The target is the GAD-related domain-containing protein from *Deinococcus*, and the binder is a 74-residue minibinder.
Target sequence: MTHDEEVLAYFHDHFGDVTDPVAPEAGQLDGYPAFLQLFWQRFGFGARADGFVWLLDPTEHAWITTLFDLDQRLIPFARTSFGDLHFLDPEGEGYSFSPSYKELQPMAVSLHSAVMSVSEPDYINDDPFYERHQELWAAGQRIDRSSCFCLTPALPFGGDEVTSEVYTGDFQAYLTLLSQA
Starting binder sequence: SSSEGKKDIKRILLRIKIISRKRMIKSVINIMARLKANNDPEDPEVKEALEKYQNKLDKTIKELAEAEEELKGV

A model of the two together, with the target as the first chain:
Amino acid sequence: MTHDEEVLAYFHDHFGDVTDPVAPEAGQLDGYPAFLQLFWQRFGFGARADGFVWLLDPTEHAWITTLFDLDQRLIPFARTSFGDLHFLDPEGEGYSFSPSYKELQPMAVSLHSAVMSVSEPDYINDDPFYERHQELWAAGQRIDRSSCFCLTPALPFGGDEVTSEVYTGDFQAYLTLLSQA
Amino acid sequence: SSSEGKKDIKRILLRIKIISRKRMIKSVINIMARLKANNDPEDPEVKEALEKYQNKLDKTIKELAEAEEELKGV
């Protein structure tokens, strides 16, 4: 069994399926690393962890790296319900990115590690927004693939993770606001 | 799956544990700093939140050290 196949099997067995997946179209994934093509073909794009993690279609999210003046070769492949992002570079390293802090940080040394990390319960449970997400979700609040939980005041405009209020807003609009700070 | 393949998955999982703890430590430090900057430090709700995050910080530092030690054996 190849390492690709072992990672795909582990993901299937331990993390399960994406909610309401959107399958890639024929040829959509041409030019991406082979493992990512297999992964997206197998699982599609959509939500995990009760809407906390969203596996992104990278062909629809190229605007993110432009918005934050990031390396255009970075591949956006996941985001949280609060708008934090995960990228892969062409060399196979994974990064997390905070739009609020404008910080890009290494978080994985391989495509396999990056893809597993964003769905792994230890990584999810250790995200400072996950508890807040669970509270909002238990209270019946919902987002979809085009919306997110937004802080008001936003962090760069004098807010903080504890006392800012949360509203459901348009994902692209929220990131655009954060990019202008 | 092979014994080497299972060892590779275990290494990935330990590295995820390490990276998540490093992220939490940094995040907690940032959260506490913003909370202190934006609020009255004598507000009981602020004090309670700062204590919660200090406890989280201490626990996470311990968990990071344990995960780093475990990785050495893999």
């Amino acid at each position: 069994m190849t390492h690709d196949e072992e990672v795909l099997a582990y993901f299937h067995d331990h993390f399960g399926d994406v909610t309401d997946p959107v399958a890639p179209e024929a040829g959509q994934l041409d030019g991406y690393p082979a493992f990512l093509q297999l992964f997206w073909q197998r699982f599609g794009f959509g939500a995990r962890a009760d809407g906390f993690v969203w596996l992104l279609d990278p062909t629809e999210h190229a605007w993110i790296t432009t918005l934050f003046d990031l390396d255009q070769r970075l591949i956006p492949f996941a985001r949280t319900s609060f708008g934090d992002l995960h990228f892969l570079d062409p060399e196979g390293e994974g990064y997390s990115f905070s739009p609020s802090y404008k910080e890009l940080q290494p978080m994985a040394v391989s495509l396999h590690s990056a893809v597993m990390s964003v769905s792994e319960p230890d990584y999810i449970n250790d995200d400072p927004f996950y508890e807040r997400h669970q509270e909002l979700w238990a209270a019946g609040q919902r987002i979809d693939r085009s919306s997110c939980f937004c802080l008001t005041p936003a962090l760069p405009f004098g807010g903080d993770e504890v006392t800012s209020e949360v509203y459901t807003g348009d994902f692209q609009a929220y990131l655009t606001l954060l990019s202008q700070a | 799956s092979s014994s080497e393949g299972k060892k590779d998955i275990k290494r990935i999982l330990l590295r995820i544990k390490i990276i998540s703890r490093k992220r939490m430590i940094k995040s907690v430090i940032n959260i506490m700093a913003r909370l202190k900057a934006n609020n009255d430090p004598e507000d009981p709700e602020v004090k309670e939140a700062l204590e919660k995050y200090q406890n989280k910080l201490d626990k996470t530092i311990k968990e990071l050290a344990e995960a780093e030690e475990e990785l050495k054996g893999v």
The structures, and the direction of every binding change described here, are computational predictions that no measurement has confirmed.

When L13Q and N30L are introduced into the starting design, which serves as the first reference, binding to the target is predicted to be weakened. Both positions lie in binder helix 1. L13 rests against target Y10 and E120, whereas Q13 keeps only a hydrogen bond to Y10. L30 touches target Y101, as N30 did. A polar glutamine probably fills this partly aromatic spot less well than leucine, although the paired mutations cannot be separated. The reference stands.

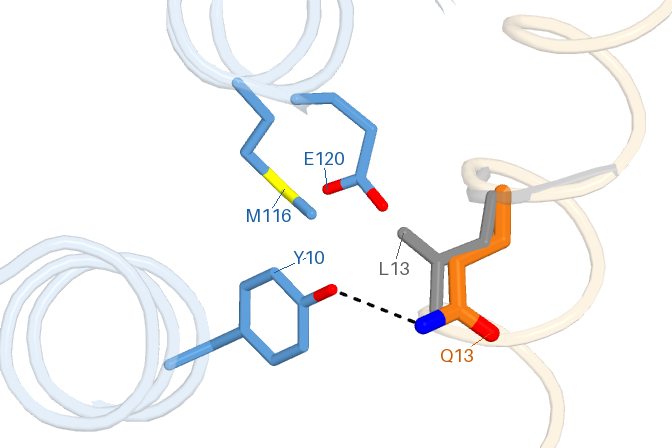
Close-up of L13Q with target residues Y10, M116 and E120; the old side chain is gray, the new one orange and the target blue. In every panel, a dashed line is a polar contact in that particular model; only those that persist from model to model count as bonds in the text.

In terms of binding the target, K26A together with R34K presumably makes the binder on par with the reference. In helix 1, K26 forms a salt bridge with target E103; A26 loses it and sits only at the fringe of Q105. K34 gives up the hydrogen bond to the Y101 side chain but keeps the one to the L155 backbone, along with contacts to Y101, L155 and D160. Lysine retains arginine's positive charge, which may be why so much survives. The candidate is not carried forward.

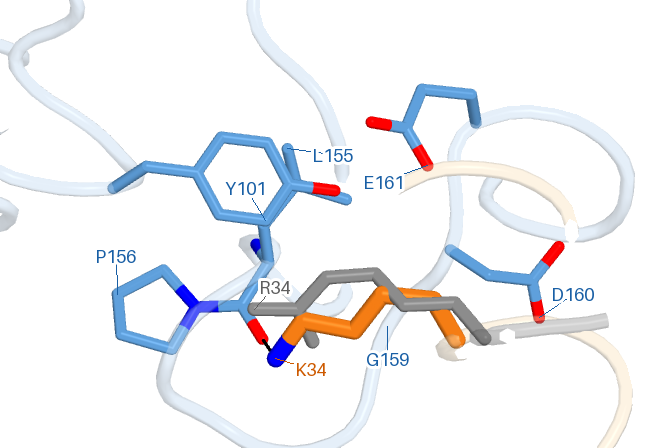
Close-up of R34K with target residues Y101, L155, P156, G159, D160 and E161.

The I16M/R21N variant binds the target far worse, probably. I16, in the middle of helix 1, touches target M116, S117, E120 and Y123; M16 keeps only S117 and E120. R21 forms salt bridges with D122 and D126, while N21 merely grazes D126. Nearby, L13 loses E120, and R23 loses its hydrogen bond to the Y123 backbone and its packing against D127. Neutral asparagine cannot replace the charge pairing, a likely part of the loss. The reference is unchanged.

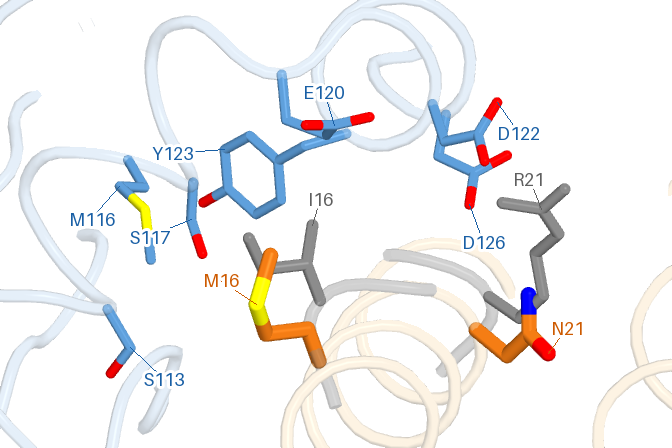
Close-up of I16M and R21N with target residues S113, M116, S117, E120, D122, Y123 and D126.

Carrying I9L and R23P, the binder is expected to attach to the target less firmly. Of the V7, Y10 and M116 contacts made by I9, L9 keeps only Y10. R23 hydrogen-bonds to the Y123 side chain and backbone and forms a salt bridge with D127; P23 has none of these and leans on Q105 and M107 instead. R21 gains a salt bridge with E120, but I12, L13 and I16 each lose a contact. The missing charge at position 23 plausibly matters, though I9L may contribute. The reference stays.

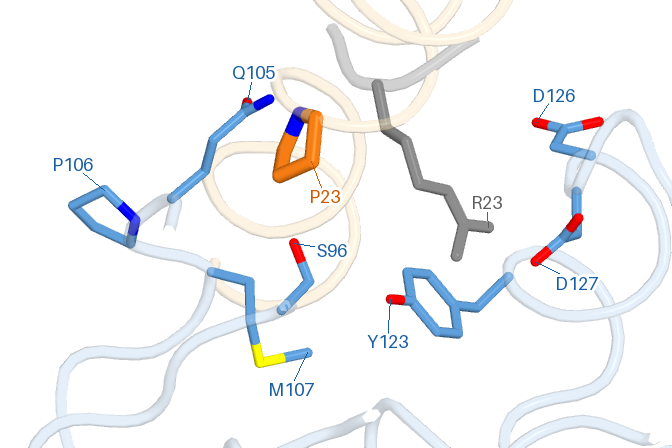
Close-up of R23P with target residues S96, Q105, P106, M107, Y123, D126 and D127.

Scoring G5M with L35I suggests much poorer binding to the target. G5, near the start of helix 1, scarcely meets target E6, while M5 reaches T2 and E6. I35, near the helix's end, still touches V162 as L35 did, and S20 gains a hydrogen bond to D126. Nothing in these contacts explains the large loss. The reference is kept.

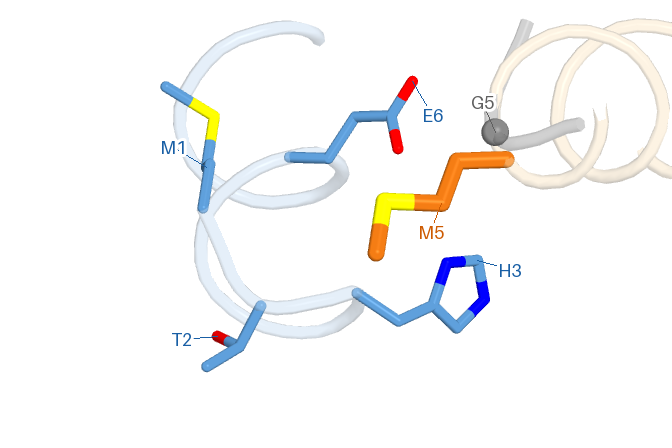
Close-up of G5M with target residues M1, T2, H3 and E6.

When R21M, S27E, R34M and L35Q are introduced into the reference, binding to the target is predicted to be greatly weakened. The model finds no reliable placement for this variant, so only the old contacts can be discussed: R21 with D122 and D126, S27 with P128, R34 with Y101, L155 and D160, and L35 with V162. Replacing two arginines with methionine removes positive charge facing an acidic surface, a probable factor among four mutations. The reference remains.

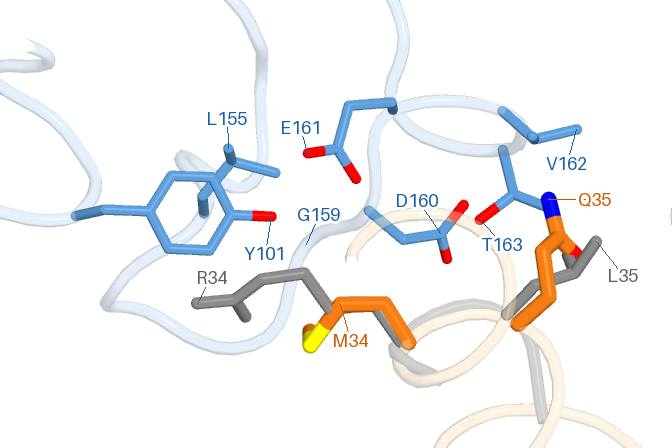
Close-up of R34M and L35Q, laid onto the earlier design's pose, with target residues Y101, L155, G159, D160, E161, V162 and T163.

In terms of binding the target, K26M with I31F presumably makes the binder far inferior to the reference. M26 loses the salt bridge with E103 and finds no lasting partner. F31, also in helix 1, keeps P128 and E161 and adds F129. S20 gains a hydrogen bond to D126, while L13 loses E120. K26A lost the same salt bridge without a predicted penalty, so that loss alone is a poor explanation, and the contacts offer no clear alternative. The reference holds.

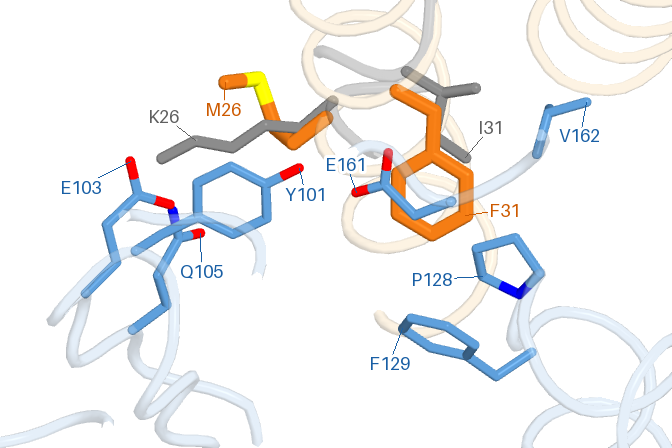
Close-up of K26M and I31F with target residues Y101, E103, Q105, P128, F129, E161 and V162.

The I9V/L13Q/R21Q/K52A variant binds the target far worse, probably. Again no trustworthy pose emerges. In the reference, I9 touches V7, Y10 and M116, L13 touches Y10 and E120, R21 pairs with D122 and D126, and K52, in helix 2, forms a salt bridge with E131. The mutations remove two positive charges that face target acids, which probably hurts, but no single one can be blamed. The reference is retained.

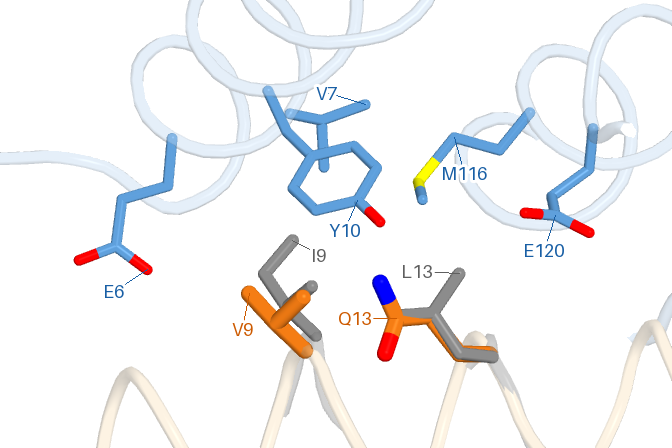
Close-up of I9V and L13Q, laid onto the earlier design's pose, with target residues E6, V7, Y10, M116 and E120.

Carrying R15Q, N39R, E45K and T60S, the binder is expected to attach to the target more firmly, and it becomes the new reference. In the loop after helix 1, N39 has one hydrogen bond to D160; R39 forms a salt bridge with D160 and hydrogen bonds to T163 and the G158 backbone. In helix 2, K45 now touches V162, where E45 touched nothing. Positions 15 and 60 gain no contact. S20 gains a hydrogen bond to D126 and L35 a contact with D160, while M24 loses D127 and N38 its hydrogen bond to the G159 backbone. A positive charge opposite D160 is a likely contributor, though not an isolated one.

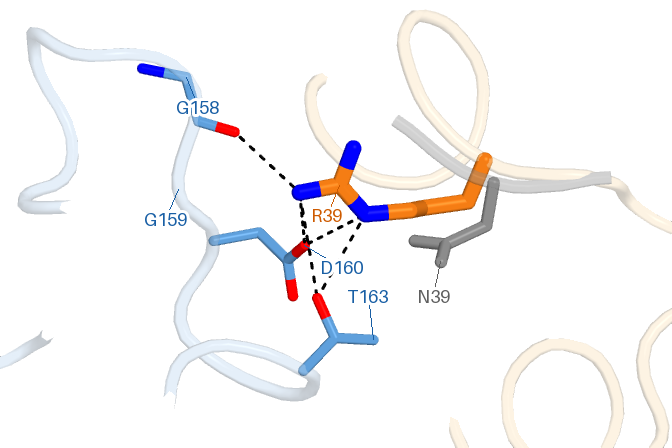
Close-up of N39R with target residues G158, G159, D160 and T163.

Scoring I9Y, L13V, K17Y and R23M suggests much poorer binding to the target. Y9 keeps Y10 and adds a hydrogen bond to it, and Y17 settles against D122. V13, however, loses Y10, and M23 exchanges the Y123 hydrogen bonds and D127 salt bridge for contacts with S96 and Y123. I12 loses M116; I16 loses M116 and E120 but gains S113. Uncharged methionine cannot pair with D127, which probably contributes. The reference stays in place.

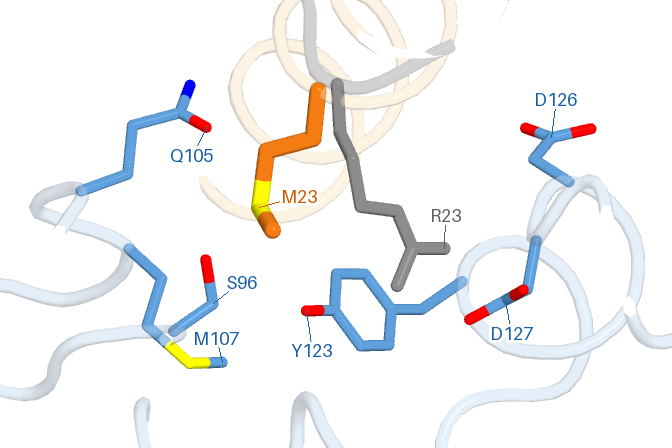
Close-up of R23M with target residues S96, Q105, M107, Y123, D126 and D127.

When I12K and K36R are introduced into the reference, binding to the target is predicted to be improved, so this candidate becomes the reference. I12, in helix 1, touches S113 and M116; K12 lies against H112 instead. Residue 36 has no target contact before or after, and I19 gains Y123. The contact changes are too modest to explain the gain, but they suggest that position 12 can accommodate a long, charged side chain.

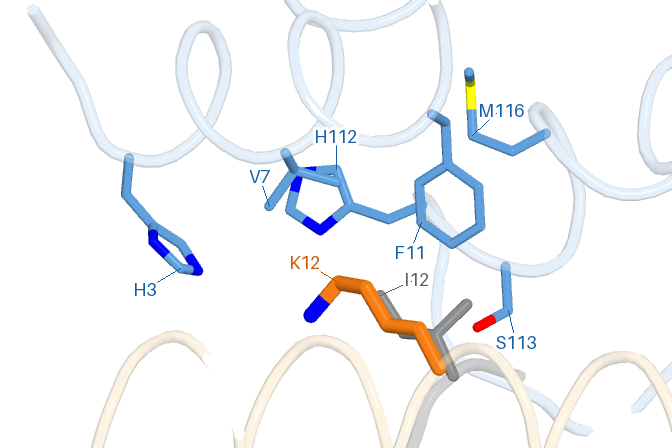
Close-up of I12K with target residues H3, V7, F11, H112, S113 and M116.

In terms of binding the target, K12P, I19V, K26E and K52M presumably make the binder far inferior to the reference. P12 loses H112 and only skims S113 and M116. V19 keeps M107 but loses V109 and Y123. E26 has a hydrogen bond to Q105 in place of the E103 salt bridge, and M52 loses its salt bridge with E131, which K56 takes up. M24, N30 and R34 each lose a contact, too. Placing E26 near E103 probably adds repulsion, one of several possible causes. The reference stands.

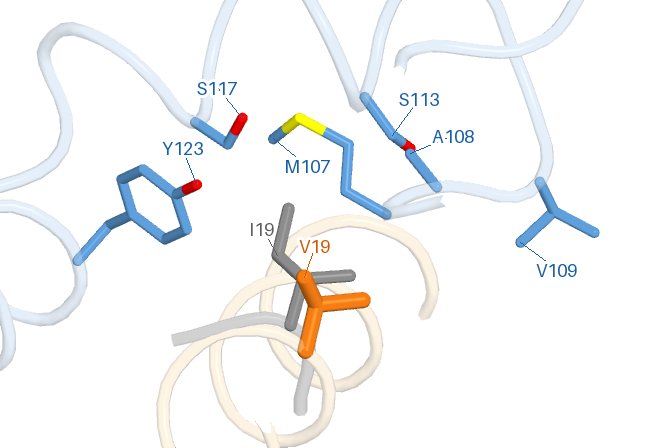
Close-up of I19V with target residues M107, A108, V109, S113, S117 and Y123.

The G5M/M32K variant binds the target better, probably, and is carried forward as the reference. M5 rests against E6, where G5 has no contact; residue 32 touches nothing in either form. The larger side chain at position 5 may supply useful surface. G5M also appeared beside L35I in a much weaker candidate, so its effect there may have been masked by its partner or may depend on the background.

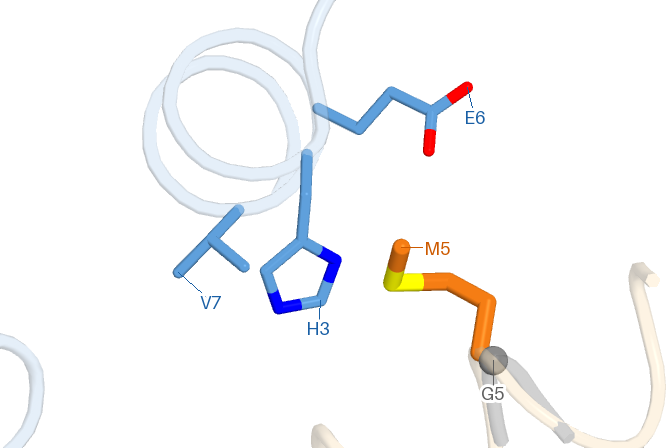
Close-up of G5M with target residues H3, E6 and V7.

Carrying I9E, I31L, R34K and A49K, the binder is expected to attach to the target far less firmly. No dependable pose is available. In the reference, I9 touches V7, Y10 and F11; I31 touches E161; R34 hydrogen-bonds to the L155 backbone and lies against G159 and D160; and A49, in helix 2, touches V162. A charged glutamate among valine and aromatic residues is a plausible culprit, but the mutations are not separated. The reference is unchanged.

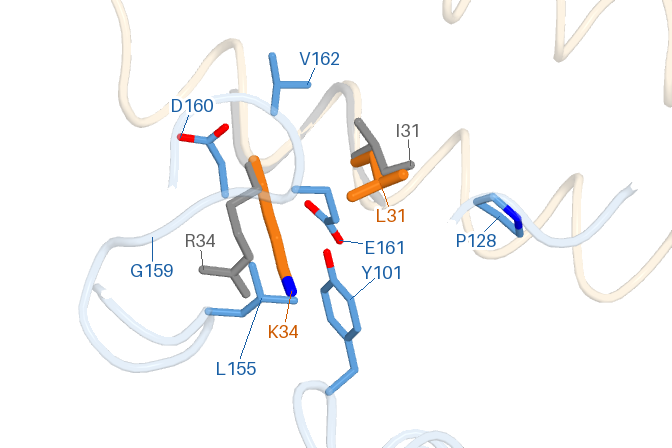
Close-up of I31L and R34K, laid onto the earlier design's pose, with target residues Y101, P128, L155, G159, D160, E161 and V162.

Scoring K26P with K45R suggests much poorer binding to the target. P26 loses the E103 salt bridge and has no lasting contact, while R45 shifts from V162 to T163. K17 gains a salt bridge with D122, I31 gains P128 and R34 gains Y101. Against that, Q15 loses a hydrogen bond to S113, I19 loses Y123, and R23 loses its hydrogen bond to the Y123 backbone. Because K26A was tolerated, the likelier problem is proline's poor fit within a helix. The reference is kept.

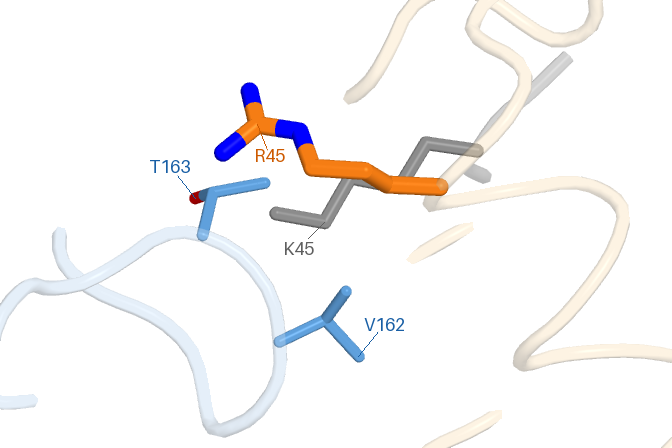
Close-up of K45R with target residues V162 and T163.

When M5L, I16K, S27D and N30D are introduced into the reference, binding to the target is predicted to be greatly weakened. K16 forms a salt bridge with E120 but loses S113, M116, S117 and Y123. L5 loses E6, D27 exchanges P128 for a hydrogen bond to Q105, and D30 leaves Y101 to sit near like-charged E103. R34 gains a salt bridge with E161, while I9, K12 and Q15 each lose a contact. One new salt bridge probably cannot repay the apolar packing lost at position 16. The reference remains.

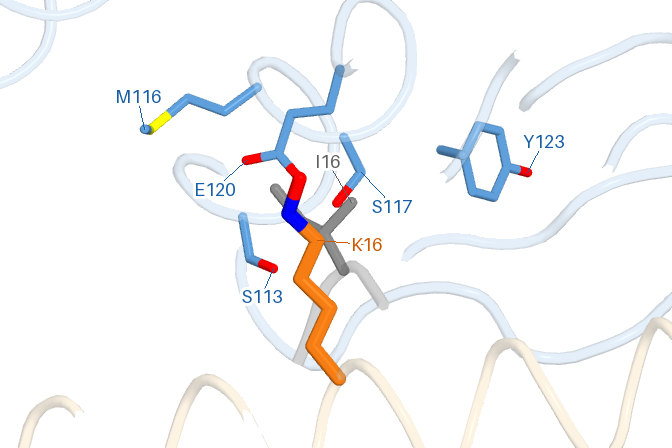
Close-up of I16K with target residues S113, M116, S117, E120 and Y123.

In terms of binding the target, I9T, L13E, S20E and L35M presumably make the binder far inferior to the reference. No reliable pose is found. The reference has I9 against V7, Y10 and F11, L13 against F11, S20 against Y123 with a hydrogen bond to D126, and L35 against D160 and V162. Glutamate at position 20 would bring negative charge toward D126, a likely but unisolated source of the loss. The reference is not replaced.

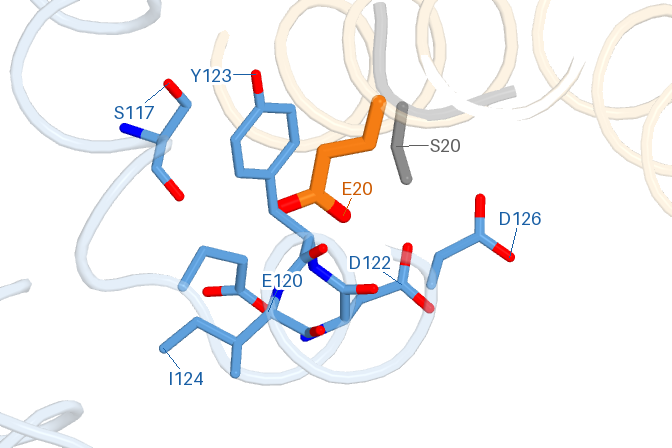
Close-up of S20E, laid onto the earlier design's pose, with target residues S117, E120, D122, Y123, I124 and D126.

The best design overall is therefore the one that gained G5M and M32K. It also carries I12K, R15Q, K36R, N39R, E45K and T60S, and it is predicted to bind far better than the starting design.
Final binder sequence: SSSEMKKDIKRKLLQIKIISRKRMIKSVINIKARLRANRDPEDPKVKEALEKYQNKLDKSIKELAEAEEELKGV

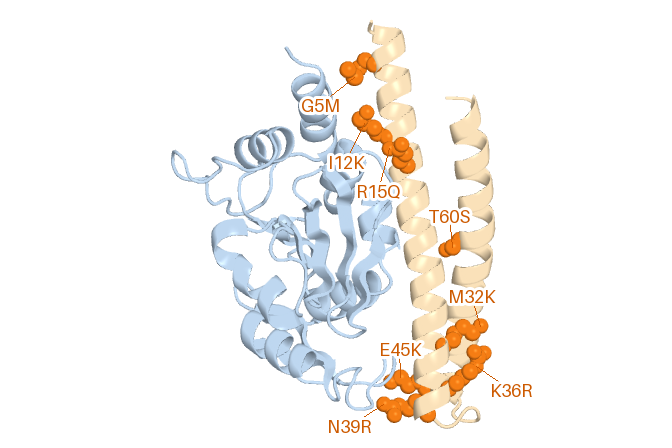
The whole final complex, with the target pale blue, the binder pale orange and the side chains that differ from the start shown as orange spheres.

For this target, the predictions favor a first helix with an apolar stripe flanked by positive charge. I9, L13, I16 and I19 meet target V7, Y10, F11, M107, M116 and Y123; every replacement tried there, whether polar, charged or merely reshaped, belongs to a weaker candidate, always with other mutations. L35, against V162, shows the same pattern. Position 12 is more permissive: lysine appears in an improved design, proline in a much weaker one.

R21 and R23 answer the acidic patch of D122, D126 and D127, and every neutral substitute tried at either falls in a losing combination. Arginine at position 39 suits D160, and its arrival coincides with a gain. Position 34 seems to accept lysine, judging by the tie, whereas K26 is replaceable by alanine in that same tie; methionine, glutamate and proline at 26 all appear in much weaker candidates. Methionine at position 5 looks useful in the later background.

What to avoid, as far as these grouped mutations can show, is negative charge facing E103 or D126, proline within helix 1, and polar or charged side chains in the apolar stripe.